# Designing a minibinder for a DUF3168 domain-containing protein

The target is a DUF3168 domain-containing protein from Actinomycetes.

Target sequence, possibly one domain of the protein: MSTAAVPLLTAIFARLSGSAALQARGVRVYDEVPETAVTPYVTLGDPSELPSDQHDAQGLDVDLDLHVWSRYRGYKEAAEIVALLHAELDRKPLPVDGFTNVSIAAGGARYMRDPDPELRHGVAPFRVWLTVDSTP

Starting binder: SEFAERIFKLLKEQMEAIFKYLRENRGYSEEELEEMAREAAEEAAEEGEGLDEDSEEAEDEVLNIAFNKFWAKANQ

Predicted complex (target, then binder):
């Protein structure tokens, strides 16, 4: 079974790392968070993939969470960053190597409590649909 | 209640960017967003009954609940 995890995460990382809006706010995007990371930053979650049983092509239905980490008192900074993540990804074209008919949609956000009471953790879920590019 | 109204005002203030995004990209009116935010704040304050309404920790907890309830309404 084909997996989209690496090429999908690669595409999202590139899109977000190249975002002028995120850069202007000093928001770094990490796949692996370094010990020196400074809030605010965004991390990519692990994708959860399911085969699509529609149509005569191999499709994948992928759930992926993006995580926002902030130490601003309150969640205004996390919410502002979530809005930027939505603007960069929601219903925008996203080329993913090895796949066609890629679509991505934002599923809102949620605020997660963290054991560190000064750390604010926002979660922005995205849903992605992709077709395996069967062109040899 | 006065606590629910305080939570509503804080939620609205902190979600300005989300309101803007939803108006511009998801077809919500300002009035619809305010109603959803007011409902979320009222429901969150109800869940926070018994907390010390004057403490910053209780306010943060109820705001967290309200934020999540707002998004649950906006995703329907």
């Amino acid at each position: 079974m084909s997996t989209a995890a690496v090429p999908l995460l690669t595409a999202i990382f590139a899109r977000l790392s190249g975002s002028a809006a995120l850069q202007a706010r000093g928001v770094r995007v990490y796949d692996e968070v370094p010990e020196t990371a400074v809030t605010p930053y965004v991390t990519l979650g692990d994708p959860s993939e399911l085969p699509s049983d529609q149509h005569d092509a191999q499709g994948l239905d992928v759930d992926l969470d993006l995580h926002v980490w902030s130490r601003y008192r309150g969640y205004k900074e996390a919410a502002e960053i979530v809005a930027l993540l939505h603007a960069e990804l929601d219903r925008k074209p996203l080329p993913v190597d090895g796949f066609t008919n890629v679509s991505i949609a934002a599923g809102g956000a949620r605020y997660m409590r963290d054991p560190d009471p000064e750390l604010r953790h926002g979660v922005a879920p995205f849903r992605v649909w992709l077709t395996v590019d069967s062109t040899p | 209640s006065e606590f629910a109204e305080r939570i509503f005002k804080l939620l609205k203030e902190q979600m300005e960017a989300i309101f803007k995004y939803l108006r511009e990209n998801r077809g919500y009116s300002e009035e619809e967003l305010e109603e959803m935010a007011r409902e979320a704040a009222e429901e969150a304050a109800e869940e926070g009954e018994g907390l010390d309404e004057d403490s910053e920790e209780a306010e943060d907890e109820v705001l967290n609940i309200a934020f999540n309830k707002f998004w649950a309404k906006a995703n329907q």

All structures and changes in binding described here are computed, and none has been checked by measurement.

## Helix 1 and the edges of the site

Binder Arg26 forms a salt bridge with target Asp90, hydrogen-bonds to the Ala106 backbone and rests against the like-charged Arg91. What does changing arginine 26 to tryptophan do?

Prediction: The effect is about neutral, so the starting design remains the current lead. Trp26 makes only a hydrogen bond to target Asp90. Relief from charge repulsion may offset the lost contacts.

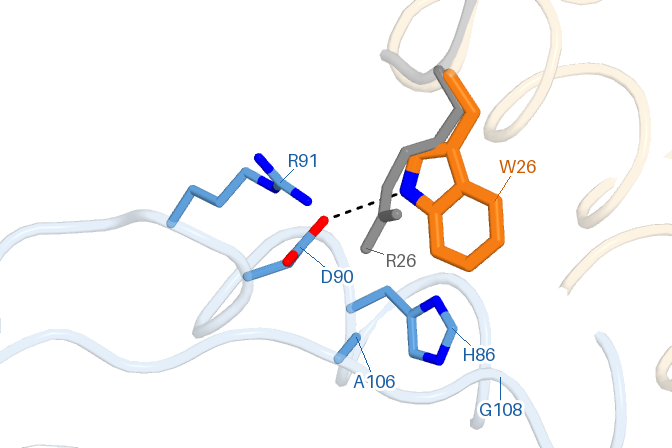
Arginine 26 (gray) to tryptophan (orange), with target Asp90, Arg91 and Ala106 in blue. These views use one predicted model apiece and draw its polar contacts as dashes; a bond that most other predictions lack is treated as absent in the text.

Binder Met15 has no stable target contact, while Asp60 pairs with target Arg120. What follows from changing methionine 15 and aspartate 60 both to tryptophan?

Prediction: The pair is computed to be strongly unfavorable and is dropped. No reliable bound structure emerges. Trading a salt bridge for bulk may hurt, but either substitution could be responsible.

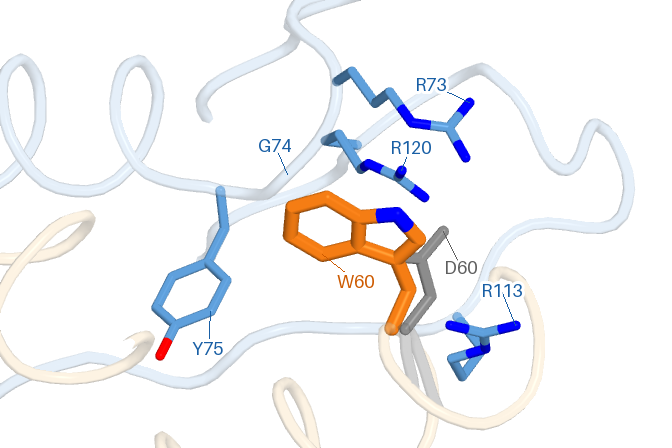
Aspartate 60 to tryptophan, overlaid on the earlier pose near target Arg73, Arg113 and Arg120.

Binder Phe3, early in helix 1, makes no lasting contact with the target. How does phenylalanine 3 to tryptophan fare?

Prediction: The predicted effect is positive, and this becomes the current lead. Trp3 also stays off the target, but the binder's Asn25 backbone gains a hydrogen bond to target Arg91. The benefit is presumably indirect.

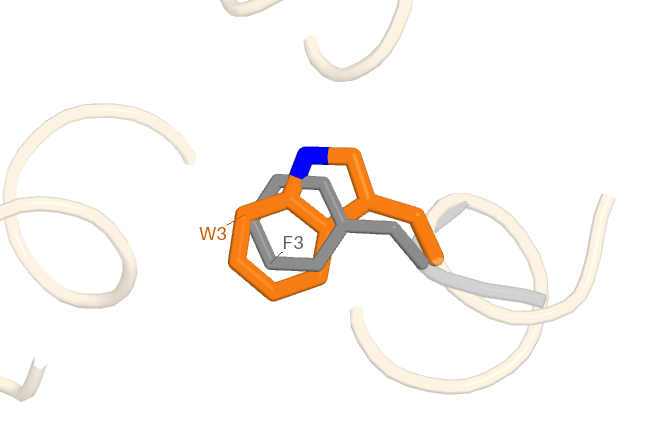
Phenylalanine 3 to tryptophan, with no target residue close enough to draw.

Binder Gln14 hydrogen-bonds to the backbone of target Tyr75 and leans on Lys76, while the binder's loop residue Ser55 has no steady partner. What about glutamine 14 to glutamate with serine 55 to aspartate?

Prediction: This round is computed to be favorable, and both substitutions are kept. Glu14 retains the hydrogen bond and now lies against target Gly74. Binder Glu16 gains a salt bridge to target Lys76, while binder Leu63 leaves target Tyr75. Extra negative charge may suit this basic region, though neither substitution is isolated.

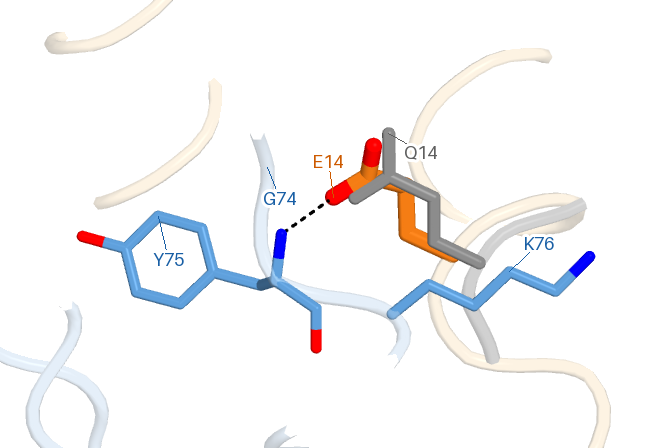
Glutamine 14 to glutamate, with target Gly74, Tyr75 and Lys76.

Binder Glu14 touches target Gly74 and Tyr75, and binder Arg26 engages target Asp90, Arg91 and Ala106. What comes of glutamate 14 to aspartate plus arginine 26 to lysine?

Prediction: A large negative effect is predicted, so the current lead stands. The binder cannot be placed with confidence. Both charges are preserved, which points to side-chain reach or hydrogen-bond geometry at either position.

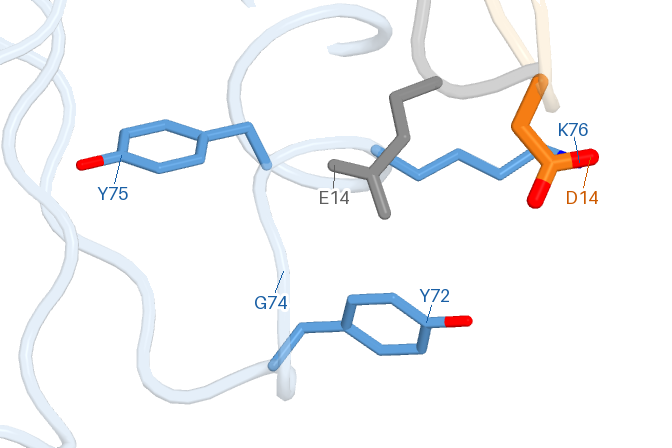
Glutamate 14 to aspartate, overlaid on the earlier pose near target Gly74, Tyr75 and Lys76.

## Along the target's strands

Binder Asn64, in helix 3, hydrogen-bonds to target Tyr75 and the Tyr111 backbone, and lies against Arg113. What happens with asparagine 64 to proline?

Prediction: Proline is computed to be unfavorable and is not kept. It merely rests on target Tyr75. Elsewhere, the binder's Asp60 backbone gains a hydrogen bond to target Arg113, and binder Asn75 loses one to target Gly108. Proline's side chain cannot hydrogen-bond and may also distort the helix.

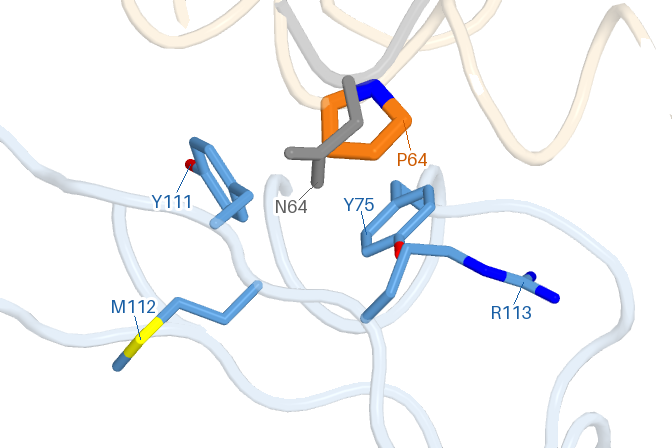
Asparagine 64 to proline, with target Tyr75, Tyr111 and Arg113.

Like Asn64, binder Asn68 hydrogen-bonds to the target's Tyr111 backbone, and it also touches target Arg110. How does asparagine 64 to aspartate with asparagine 68 to tyrosine turn out?

Prediction: The predicted effect is strongly negative, and both are discarded. The bound arrangement is uncertain. The strand may need amides that both donate and accept hydrogen bonds, although the two effects cannot be separated.

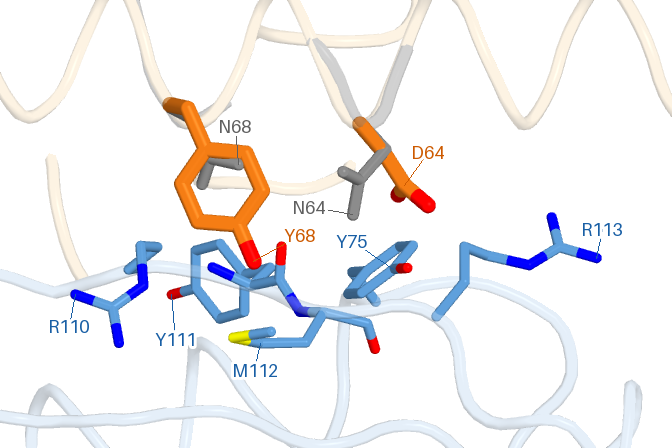
Asparagine 64 to aspartate and asparagine 68 to tyrosine, overlaid on the earlier pose near target Arg110 and Tyr111.

Binder Arg26 still spans target Asp90, Arg91 and Ala106. What does arginine 26 to tyrosine do?

Prediction: It is computed to be unfavorable, so arginine stays. Tyr26 hydrogen-bonds to target Asp90 and touches Arg91, without the salt bridge or backbone bond. Helix 3 gains some packing, but binder Asp60 loses a salt bridge to target Arg113. Tryptophan gives up the same local bonds at no predicted cost, so those losses alone do not explain the result.

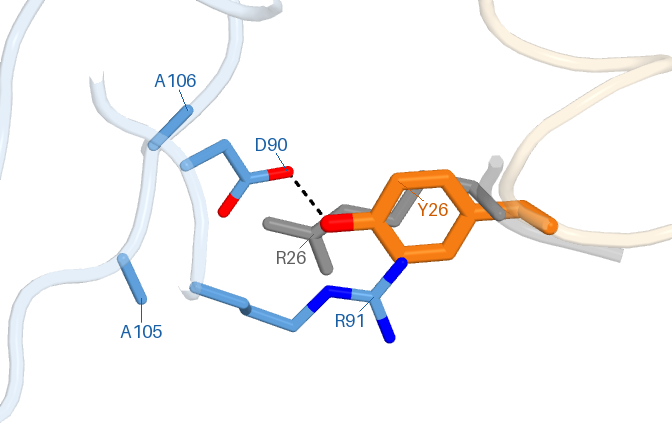
Arginine 26 to tyrosine, with target Asp90, Arg91 and Ala106.

## Around target Tyr75 and the adjoining helix

Binder Phe67 sits against target Tyr75 and Tyr111, while binder Met15 has no regular contact. What about methionine 15 to leucine with phenylalanine 67 to methionine?

Prediction: Both join the current lead, as the predicted effect is positive. Met67 contacts the same tyrosines, and Leu15 grazes target Ala79 and Tyr111. Binder Glu14 gains a hydrogen bond to the target's Lys76 backbone, while some other contacts lapse. Together, the new side chains may fit this hydrophobic patch better.

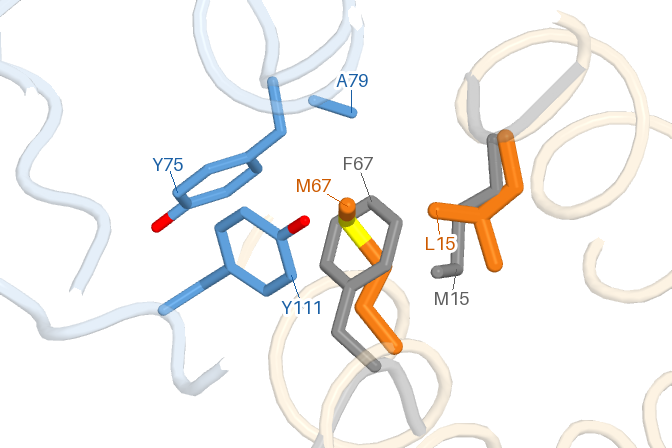
Phenylalanine 67 to methionine and methionine 15 to leucine, with target Tyr75, Ala79 and Tyr111.

Binder Glu16 pairs with target Lys76, and binder Ala17 lies against target Glu80. What follows from glutamate 16 to lysine plus alanine 17 to lysine?

Prediction: This round is computed to be highly unfavorable, and neither is retained. No dependable complex is modelled. Lys16 might repel target Lys76, and Lys17 might be too large despite its complementary charge.

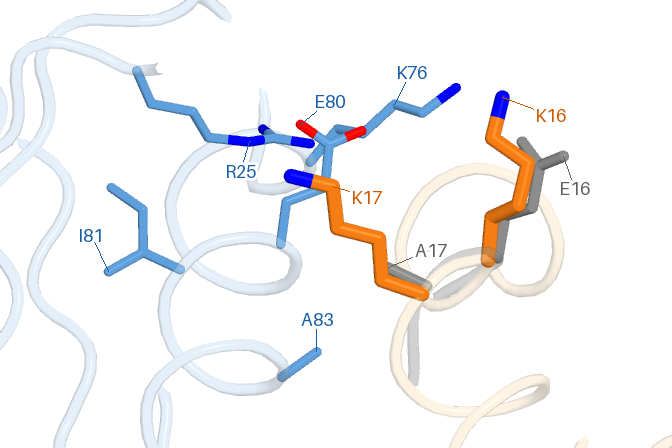
Glutamate 16 and alanine 17 to lysine, overlaid on the earlier pose near target Lys76 and Glu80.

Binder Glu14 now touches target Tyr75 and Lys76 and hydrogen-bonds to their backbones. How does glutamate 14 to aspartate fare alone?

Prediction: The predicted effect is positive, and Asp14 is carried forward. It keeps these contacts except the Lys76 hydrogen bond, which the binder's Glu13 backbone replaces with one of its own. Binder Asp60 and Leu63 reach target Arg73 and Tyr75, respectively. A shorter side chain may allow closer seating. This casts suspicion on Lys26 in the earlier pairing, although the background has since changed.

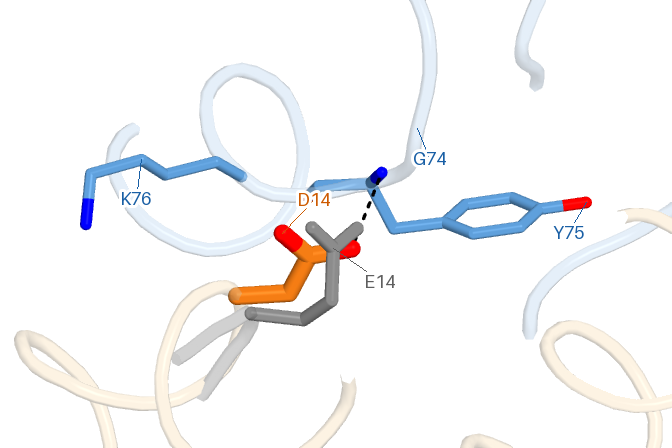
Glutamate 14 to aspartate, with target Gly74, Tyr75 and Lys76.

Binder Met67 nestles against target Tyr75 and Tyr111. What happens with methionine 67 to tyrosine?

Prediction: Methionine stays, because tyrosine is computed to be strongly unfavorable. Tyr67 touches the same residues, and binder Glu57 gains a salt bridge to target Arg113, but binder Glu13 and Glu16 release target Lys76. The rigid, hydroxyl-bearing ring may shift the binder.

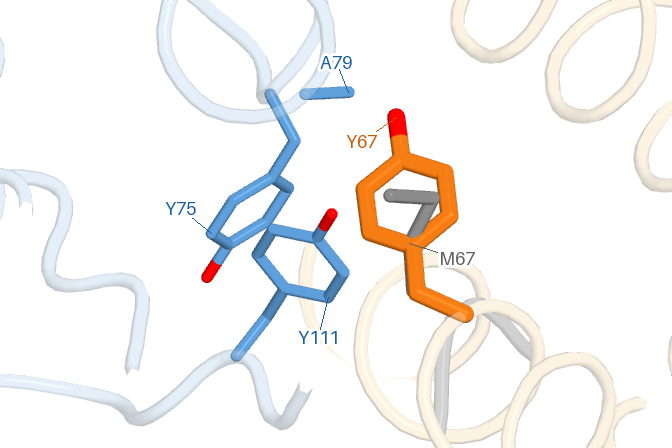
Methionine 67 to tyrosine, with target Tyr75, Ala79 and Tyr111.

The binder's Glu13 backbone bonds to target Lys76, while binder Tyr21 covers target His86 and Ala87 and hydrogen-bonds to Asp90. What comes of glutamate 13 to isoleucine with tyrosine 21 to histidine?

Prediction: The predicted effect is large and negative, leaving the current lead unchanged. Ile13 preserves the backbone bond, but His21 touches only target His86. Losing tyrosine's reach is the likelier cause, though it is not tested alone.

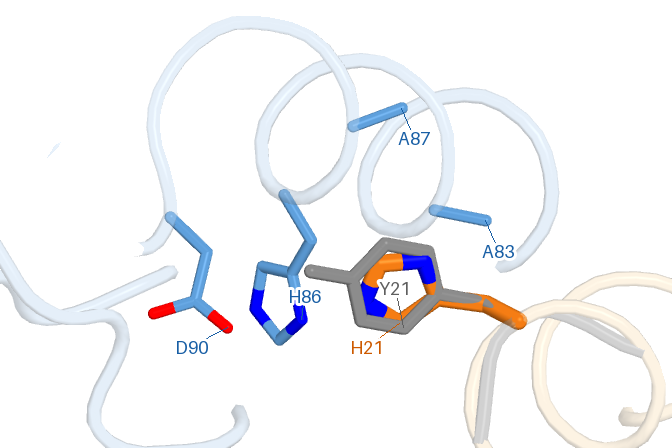
Tyrosine 21 to histidine, with target His86, Ala87 and Asp90.

## Near target Arg73 and Glu80

Binder Asp14 contacts target Tyr75 and Lys76, and binder Glu56 forms a salt bridge with target Arg73. What about aspartate 14 to phenylalanine plus glutamate 56 to lysine?

Prediction: The combination is computed to be unfavorable and is set aside. Phe14 lies across target Gly74, Tyr75 and Lys76 without a hydrogen bond. Lys56 has no stable partner, and binder Asp60 loses target Arg73. Either the missing bond or charge repulsion could contribute.

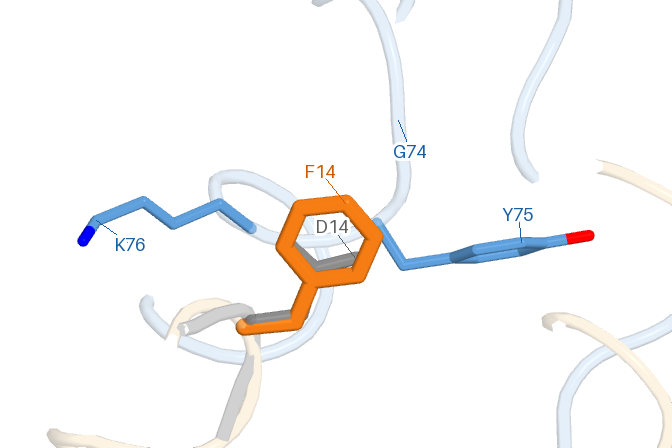
Aspartate 14 to phenylalanine, with target Gly74, Tyr75 and Lys76.

Besides pairing with target Arg73, binder Glu56 presses against it. What does glutamate 56 to leucine do?

Prediction: Predicted binding is essentially unchanged, and glutamate remains. Leu56 touches target Arg73 and hydrogen-bonds to it through its own backbone, which may compensate for the salt bridge.

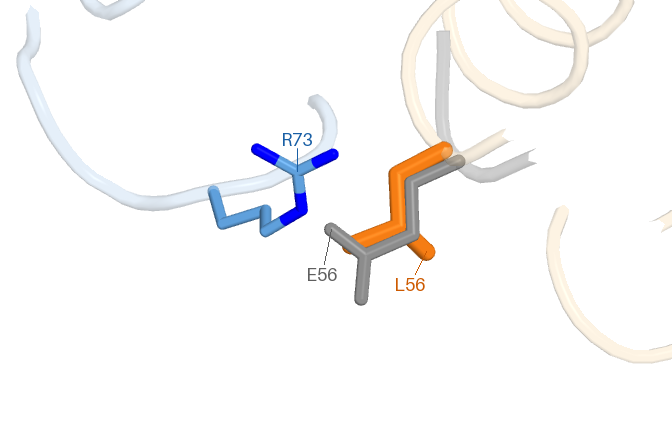
Glutamate 56 to leucine, with target Arg73.

Binder Ala17 sits against target Glu80. How does alanine 17 to tyrosine fare?

Prediction: A strongly negative effect is predicted, so alanine is retained. Tyr17 touches target Glu80 and also Arg25. Despite the added contact, its bulk may disturb the close approach of the helices.

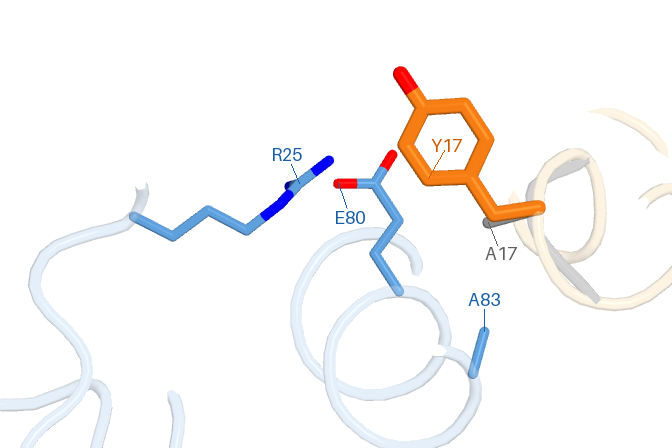
Alanine 17 to tyrosine, with target Arg25, Glu80 and Ala83.

## The whole interface

The best design carries Trp3, Asp14, Leu15, Asp55 and Met67, and is computed to be far more favorable than the start.

Final binder: SEWAERIFKLLKEDLEAIFKYLRENRGYSEEELEEMAREAAEEAAEEGEGLDEDDEEAEDEVLNIAMNKFWAKANQ

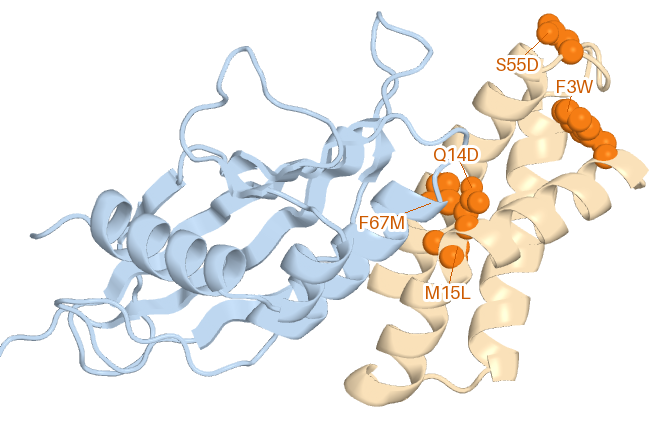
The final complex, with the target pale blue, the binder pale orange and the changed side chains as orange spheres.

On binder helix 1, the predictions favor a short acidic residue at 14 against the target's Tyr75 backbone, glutamate at 16 for target Lys76, and a small side chain at 17. Binder Ile18, never varied, covers target Ala79, Val82 and Ala83, while tyrosine at 21 and arginine at 26 reach target Asp90.

On helix 3, they favor aspartate at 60 facing target Arg73 and Arg120, asparagines at 64 and 68 for the target's Tyr111 backbone, and flexible, hydrophobic methionine at 67, accompanied by leucine at 15. Binder Leu63, Trp71 and Asn75 add contacts but are untested. Tryptophan at 3 appears to help indirectly, and tryptophan at 26 or leucine at 56 is tolerated.

The predictions disfavor tyrosine at 17, 26 or 67 and proline at 64. With less certainty, since these come from paired substitutions, they also argue against lysines facing the target's basic residues, bulk at 60, and replacing the side chains at 21 and 68.